User: How does a nanobody grip a site made of greasy side chains, strand backbone and polar loops, where any polar group it buries must give up water? The target is an Asp23/Gls24 family envelope stress response protein.

Target sequence: MSSKTVTLKVNSVNIPLSFFVQTYFDRVMDGIVGSLEHTGTVETLMLDGSKDAIALTLNGLPVAMNEFVRHIVRRTAEGMISSLRGVDQINTFNISVAAGK

Starting nanobody: QVQLQESGGGLVQAGGSLRLSCAASGRTSSVYVMGWFRQAPGKEREFVAAVIWGDGSTYYADSVKGRFTISRDNAKNTVFLQMNSLKPEDTAVYYCAGWRTRTGIVLLSDPDYWGKGTQVTVSS

The two are predicted to dock like this:
């Protein structure tokens, strides 16, 4: 059973995540990368968003997404983040998933 | 099976420009992304730029942003790399690359098809 650590930054500030939120983000991120072939062991997964861009990086390597996929991924991420207490405006965000041990 | 053929390489002075072309042939309907890698002597092959065939979205390595532009001609199954403000460190063999997927998401580090390469040499 692999253990993963999920971290969130919004506007360059770390946002503490409860166990539920961390687990939820982890499963959503798993769903996003589940259509990739040849992923091997996932050591790091990073989703970076800004006003007009979204980027996904797997083990430090870029992942290309078409416009439709970027739209779904962006709205999914923003929906999760905007639901958190203390977040009122999202200018930038980073969701990072790192494999434990 | 897809074949990729590069053209447009050559020798140019620093600050100059070159335009590379890559034509795809064969079973091209399965190609989802086309792009470019480069390999300088003694270095690993590195990603340069890519364009998603369906929607025209582009990706660039940080080292070439603002100087290189990738574009496509869907009717001719051809991708172009316009290289401006060239520097000696841009000297490399440039390889056309192609990616397959049906899901709309791919790892750019892992192309399915490679061209034979074209030499670009930037003199100071």
């Amino acid at each position: 059973m692999s253990s993963k650590t999920v971290t969130l930054k919004v506007n360059s500030v770390n946002i503490p995540l409860s166990f539920f939120v961390q687990t939820y983000f982890d499963r959503v991120m798993d769903g996003i990368v589940g259509s990739l072939e040849h992923t091997g062991t996932v050591e790091t997964l990073m989703l970076d968003g800004s006003k007009d861009a979204i980027a996904l990086t797997l083990n430090g390597l870029p992942v290309a997404m078409n416009e439709f996929v970027r739209h779904i991924v962006r709205r999914t991420a923003e929906g999760m983040i905007s639901s958190l207490r203390g977040v009122d405006q999202i200018n930038t965000f980073n969701i990072s998933v790192a494999a434990g041990k | 099976q897809v074949q990729l053929q590069e053209s447009g390489g050559g020798l140019v002075q620093a600050g100059g420009s070159l335009r590379l072309s890559c034509a795809a042939s064969g079973r091209t309907s399965s190609v989802y992304v086309m792009g470019w890698f480069r390999q300088a002597p003694g270095k690993e092959r590195e990603f340069v730029a890519a364009v998603i065939w369906g929607d025209g979205s582009t990706y660039y390595a940080d080292s070439v942003k603002g100087r290189f532009t990738i574009s496509r001609d869907n009717a001719k199954n051809t991708v172009f790399l316009q290289m401006n403000s060239l520097k000696p460190e841009d000297t490399a063999v440039y390889y056309c690359a192609g990616w397959r997927t049906r899901t709309g998401i791919v790892l750019l580090s892992d192309p399915d098809y490679w061209g034979k390469g074209t030499q670009v040499t930037v003199s100071s």

Advisor: It has to match nonpolar shapes while finding partners for buried polar groups. Every structure and binding outcome here is computed, not measured. Numbering runs sequentially along each chain, without an antibody scheme. Each mutant is compared with the reference, the best design so far.

User: After I105Y in CDR3, does the binder hold the target more or less avidly?

Advisor: Far less avidly, the prediction suggests. Binder Ile105 nestles among target Ser35, Leu36, Val63 and Met65, whereas the tyrosine mutant cannot be placed reliably. The ring may be hard to accommodate in this design.

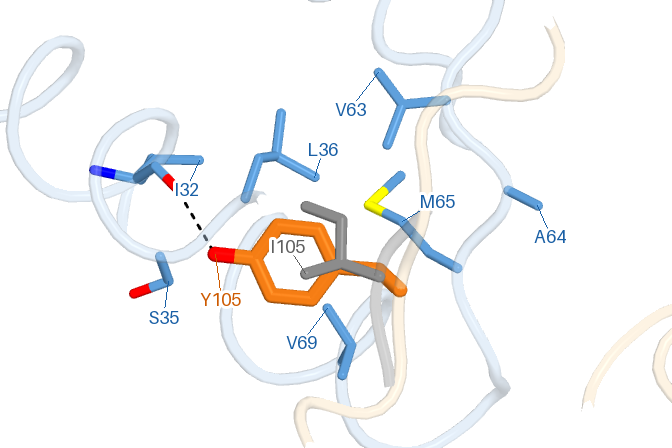
I105Y near target Ser35, Leu36, Val63 and Met65, with the old side chain gray, the new one orange and target residues blue. Here and below, any dashes link polar atoms that lie close in one sampled model; a bond that most other predictions lack is treated as absent in the text.

User: What's T103N, also in CDR3, likely to do to binding?

Advisor: Likely nothing, by the prediction. Threonine grazes target Ser35 and Val69, while asparagine hydrogen-bonds to the Ser35 backbone. That bond may only repay the cost of shedding water. The starting design remains the reference.

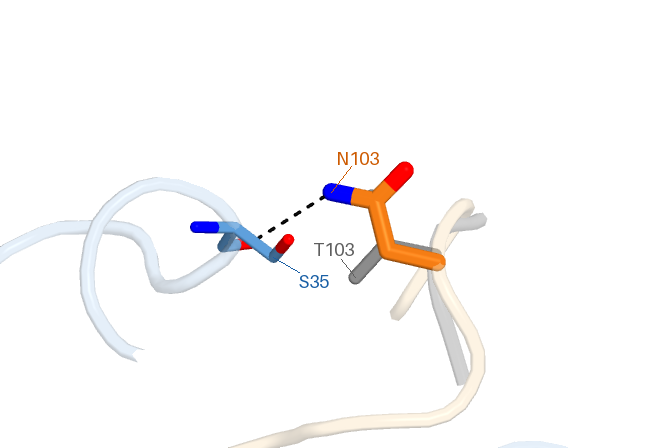
T103N beside target Ser35.

User: Pick the word for binding with Y32F in CDR1: stronger or weaker?

Advisor: Stronger, as modelled. Tyrosine hydrogen-bonds to target Asn66, and phenylalanine rests against it instead. The ring apparently provides useful contact without a hydroxyl to desolvate. Y32F joins the reference.

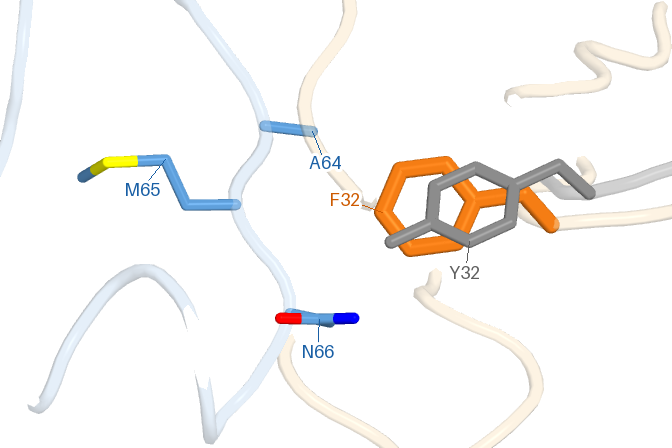
Y32F beside target Ala64, Met65 and Asn66.

User: Does S109P in CDR3 make binding more or less avid?

Advisor: Much less avid, in the prediction. Both residues touch target Leu61, so contacts don't explain it. Proline removes a backbone NH and restricts the chain, which may strain the loop.

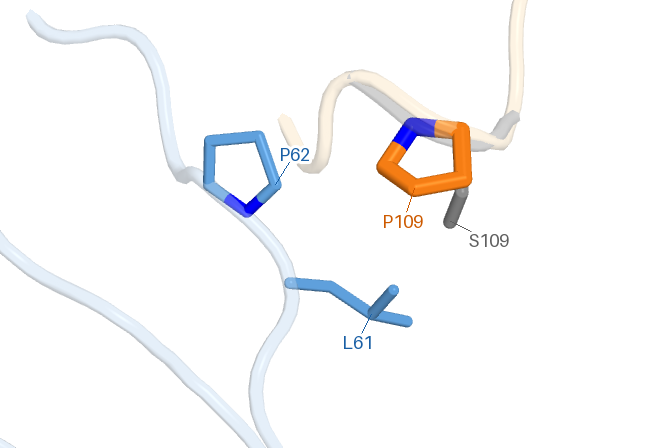
S109P near target Leu61 and Pro62.

User: What should F32L do?

Advisor: It is expected to diminish binding. Phenylalanine lies against target Asn66, but leucine makes no lasting contact. It is nonpolar too, yet probably lacks the ring's reach.

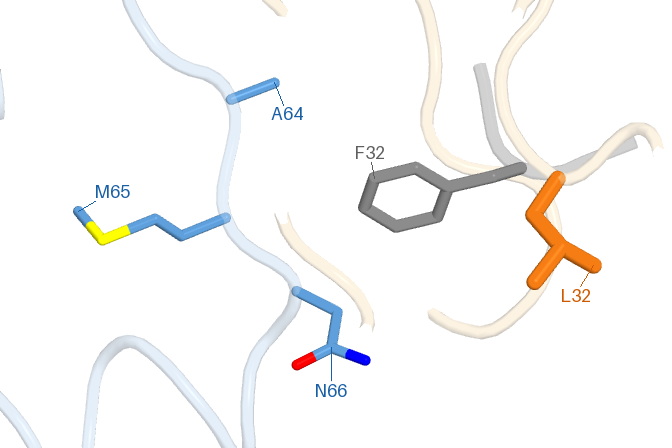
F32L near target Ala64, Met65 and Asn66.

User: Stronger or weaker with D55T in CDR2?

Advisor: Weaker, as computed. Aspartate sits near the like charge of target Glu67, but hydrogen-bonds to its backbone and forms a salt bridge with target Arg70. Threonine merely leans on Glu67, and binder Ser57 loses its hydrogen bond to Arg70. Those polar links seem to outweigh the repulsion.

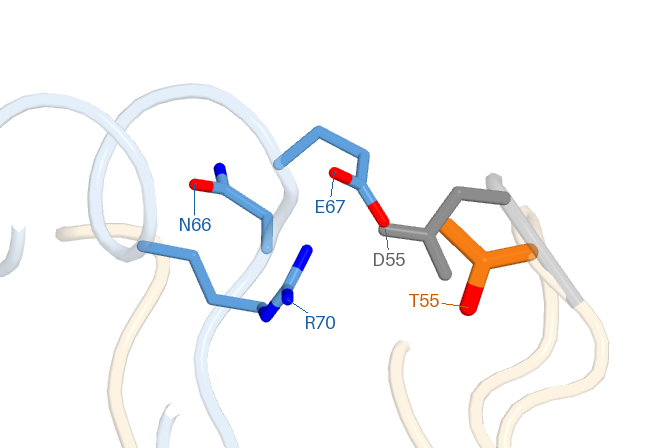
D55T beside target Glu67 and Arg70.

User: After D110N in CDR3, is binding more or less avid?

Advisor: More avid, the model suggests. Aspartate hydrogen-bonds to target His38 in the starting design but has no consistent partner in the reference, and asparagine only brushes His38. Binder Tyr59 gains contact with target Pro62, while binder Ile105 and Ser109 lose target Ser35 and Leu61, respectively. Removing an unpaired charge may help, though the contacts give no clear cause. The reference becomes Y32F/D110N.

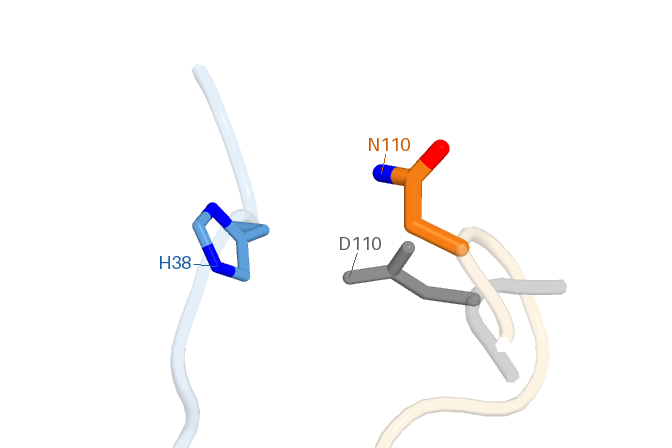
D110N beside target His38.

User: What is F32L likely to do in this background?

Advisor: Diminish predicted binding sharply. Phenylalanine now touches target Ala64 as well as Asn66, and leucine holds neither. Among other shifts, binder Leu107 loses target Thr39 and Leu61, so the ring may help seat the wider interface.

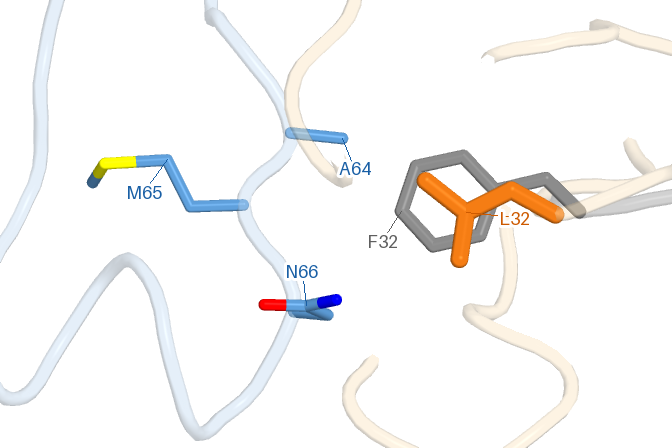
F32L in the Y32F/D110N background, near target Ala64 and Asn66.

User: Which word fits Y59G in CDR2, stronger or weaker?

Advisor: Much weaker, as predicted. Tyrosine covers target Pro62 and Ala64 and hydrogen-bonds to the backbone of target Met65. Glycine does none of this, presumably leaving that stretch of strand uncovered.

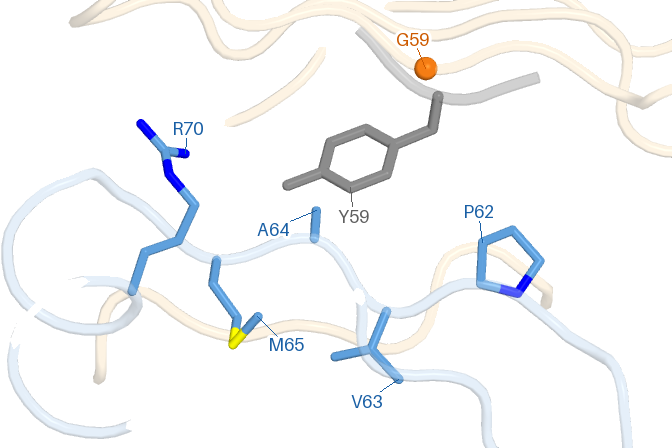
Y59G near target Pro62, Ala64 and Met65.

User: With G104Y in CDR3, does the binder hold on more or less avidly?

Advisor: Far less avidly, according to the model. Glycine's backbone hydrogen-bonds to that of target Asn66. Tyrosine keeps the bond and adds contact with Asn66, but binder Tyr59 loses target Pro62 and binder Leu107 loses target Thr39. Despite some gains at target Ser35, the bulk may unsettle the loop.

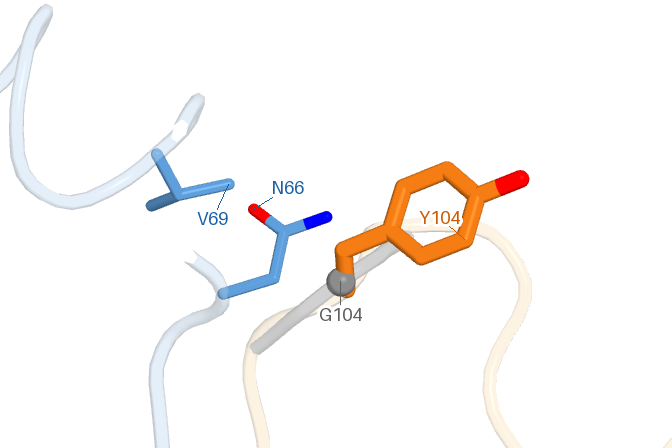
G104Y near target Asn66 and Val69.

User: What's the likely effect of Y59D?

Advisor: A steep fall in predicted binding. Aspartate keeps none of tyrosine's contacts with target Pro62, Ala64 and Met65, and the binder's framework Phe47 also loses Pro62. As with glycine, the missing ring and hydroxyl are the probable cause, and a charge is ill suited to this nonpolar patch.

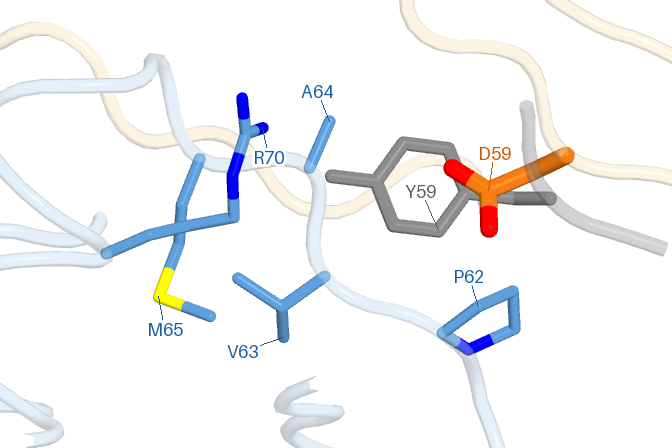
Y59D near target Pro62, Ala64 and Met65.

User: Stronger or weaker for L107I in CDR3?

Advisor: Weaker, in the prediction. Leucine contacts target Thr39, Leu58 and Leu61, while isoleucine trades Thr39 for target Val63. These side chains are isomers, so the position of the branch appears to matter.

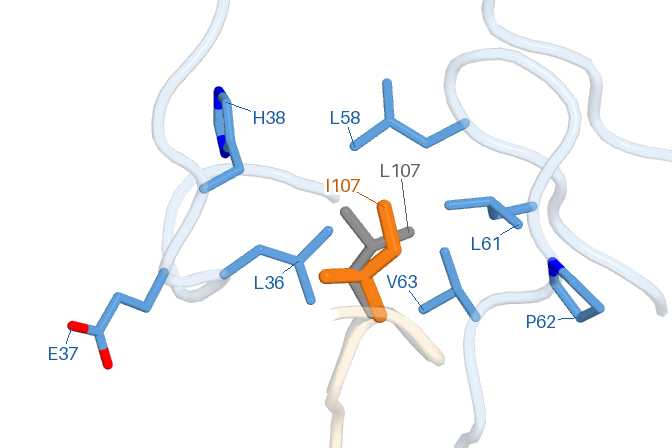
L107I among target Leu58, Leu61 and Val63.

User: Is binding more or less avid after G104L?

Advisor: Far less avid, as modelled. Glycine pairs with the backbone of target Asn66, but the leucine mutant finds no dependable binding arrangement. Taken with tyrosine, this suggests that the position lacks room or needs glycine's backbone freedom.

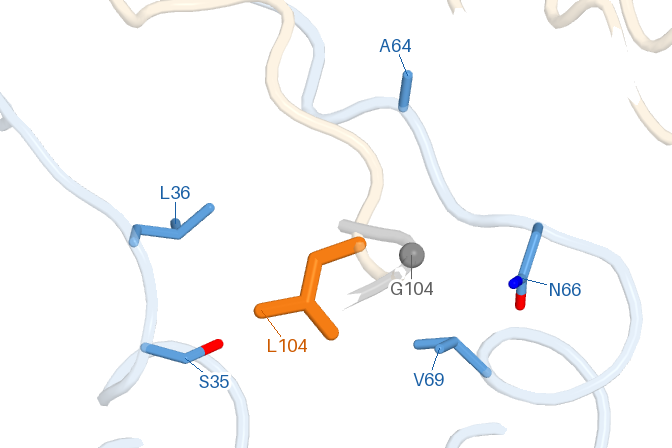
G104L laid onto the reference's pose, near target Ser35, Asn66 and Val69.

User: What is I105Y likely to do in the Y32F/D110N background?

Advisor: Enhance binding, the prediction says. Isoleucine touches target Leu36, Val63, Met65 and Val69. Tyrosine keeps these, adds target Ser35, and hydrogen-bonds to the backbone of target Ile32 and Ser35. Binder Arg102 also gains a salt bridge with target Glu37. The ring seems to fill the pocket while its hydroxyl finds partners.

The same substitution fared far worse in the starting design, so background matters, though these mutants don't show whether Y32F, D110N or both make the difference. The reference becomes Y32F/I105Y/D110N.

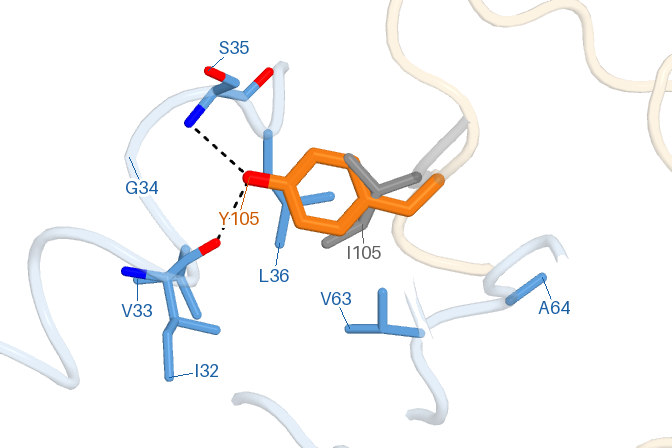
I105Y in the Y32F/D110N background, beside target Ile32, Ser35, Leu36 and Val63.

User: Pick the word for L108F in CDR3: stronger or weaker?

Advisor: Much weaker, as computed. Both side chains touch target Pro62 and Ala64, but phenylalanine loses leucine's backbone hydrogen bond with Pro62. Binder Phe47, Ser57 and Leu107 also lose contacts, so the larger ring may pry the loop from the strand.

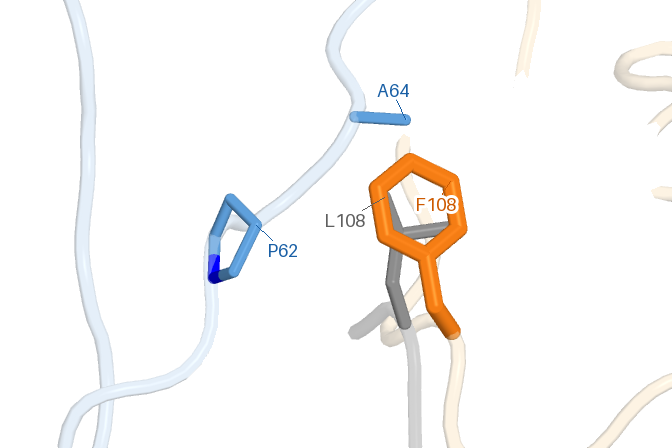
L108F beside target Pro62 and Ala64.

User: More or less avid with F32N?

Advisor: Far less avid, the model suggests. Asparagine gives up the ring's contacts with target Ala64 and Asn66, and binder Tyr59 loses target Pro62. Binder Asp55 gains contacts with target Asn66 and Glu67 but nears the latter's negative charge. Like leucine, asparagine seems unable to stand in for an aromatic ring.

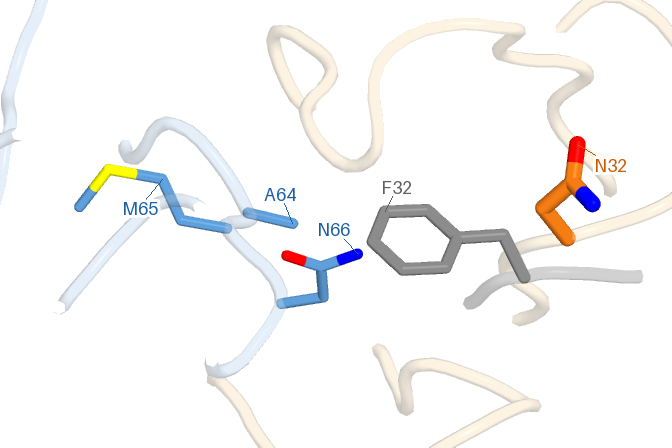
F32N near target Ala64 and Asn66.

User: What should Y105L do to binding?

Advisor: Diminish it, by the prediction. Leucine touches the same pocket residues as tyrosine but cannot hydrogen-bond to the backbone of target Ile32 and Ser35. Binder Asn110 also loses target His38. In this background, tyrosine's hydroxyl probably adds something that nonpolar contact alone cannot.

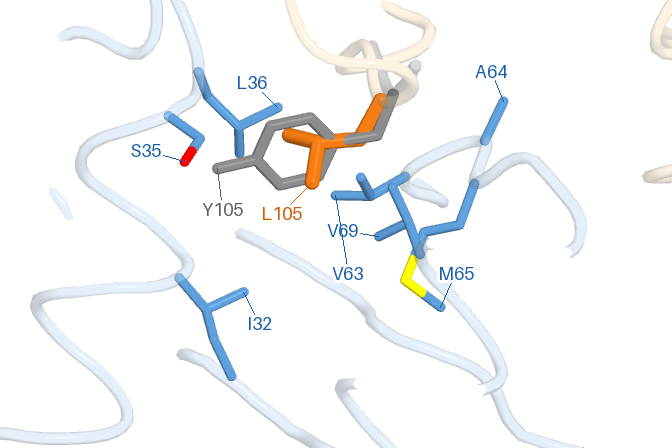
Y105L among target Ile32, Ser35, Leu36, Val63 and Met65.

User: Stronger or weaker with W53L in CDR2?

Advisor: Neither, as predicted binding is about equal. Both tryptophan and leucine lack any persistent contact with the target, which probably explains the tolerance. The reference keeps Trp53.

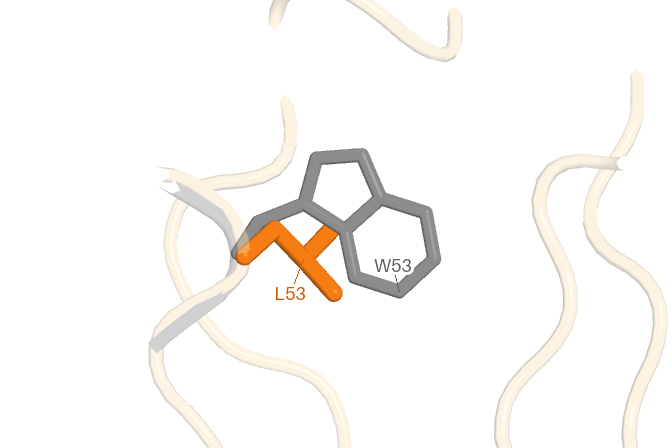
W53L, with no target residue close enough to draw.

User: After V106E in CDR3, is binding more or less avid?

Advisor: Far less avid, in the model. Both residues keep the backbone hydrogen bond with target Ala64, although binder Asn110 loses target His38. The contacts explain little. Glutamate may be costly to desolvate, and it favors a strand shape less than valine does.

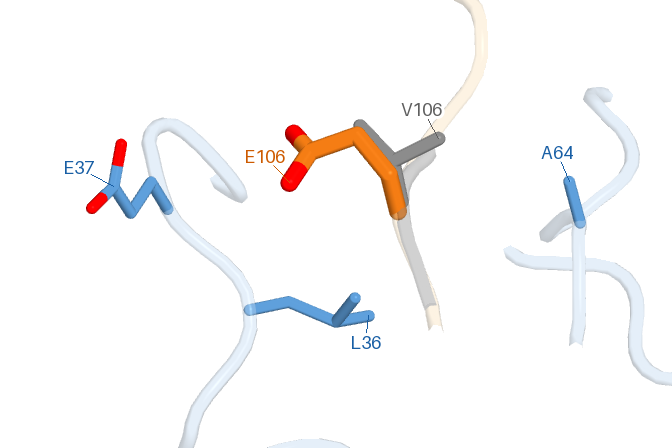
V106E near target Leu36, Glu37 and Ala64.

User: Which design comes out best overall?

Advisor: Y32F/I105Y/D110N, which has a confidently modelled interface and is predicted to bind far better than the starting nanobody.

Final sequence: QVQLQESGGGLVQAGGSLRLSCAASGRTSSVFVMGWFRQAPGKEREFVAAVIWGDGSTYYADSVKGRFTISRDNAKNTVFLQMNSLKPEDTAVYYCAGWRTRTGYVLLSNPDYWGKGTQVTVSS

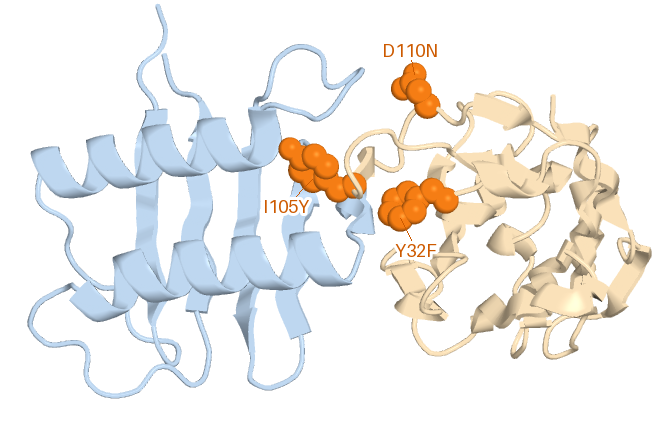
The final complex, with the target pale blue, the binder pale orange and the side chains that differ from the start as orange spheres.

User: So what does this target want from a binder?

Advisor: The predictions favor a CDR3 that runs along the target's strand, with binder Gly104, Val106 and Leu108 pairing backbone to backbone with target Asn66, Ala64 and Pro62, respectively. Binder Leu107 fits against target Thr39, Leu58 and Leu61. With Phe32 and Asn110 present in the binder, tyrosine is favored at 105, where it fills a largely nonpolar pocket and bonds to target backbone.

Around that loop, the predictions favor aromatic rings: binder Phe32 against target Ala64 and Asn66, and binder Tyr59 over target Pro62 and Ala64, bonding to the Met65 backbone. Among polar contacts, binder Asp55 and Ser57 engage target Arg70, binder Arg102 pairs with target Glu37, and neutral Asn110 is preferred to aspartate beside target His38.

In the binder, they disfavor bulk at 104, phenylalanine at 108, isoleucine at 107, glutamate at 106, proline at 109, threonine at 55, and losing the ring at 32 or 59. Positions 53 and 103 tolerate the substitutions tried, and an added hydrogen bond does not by itself promise stronger predicted binding.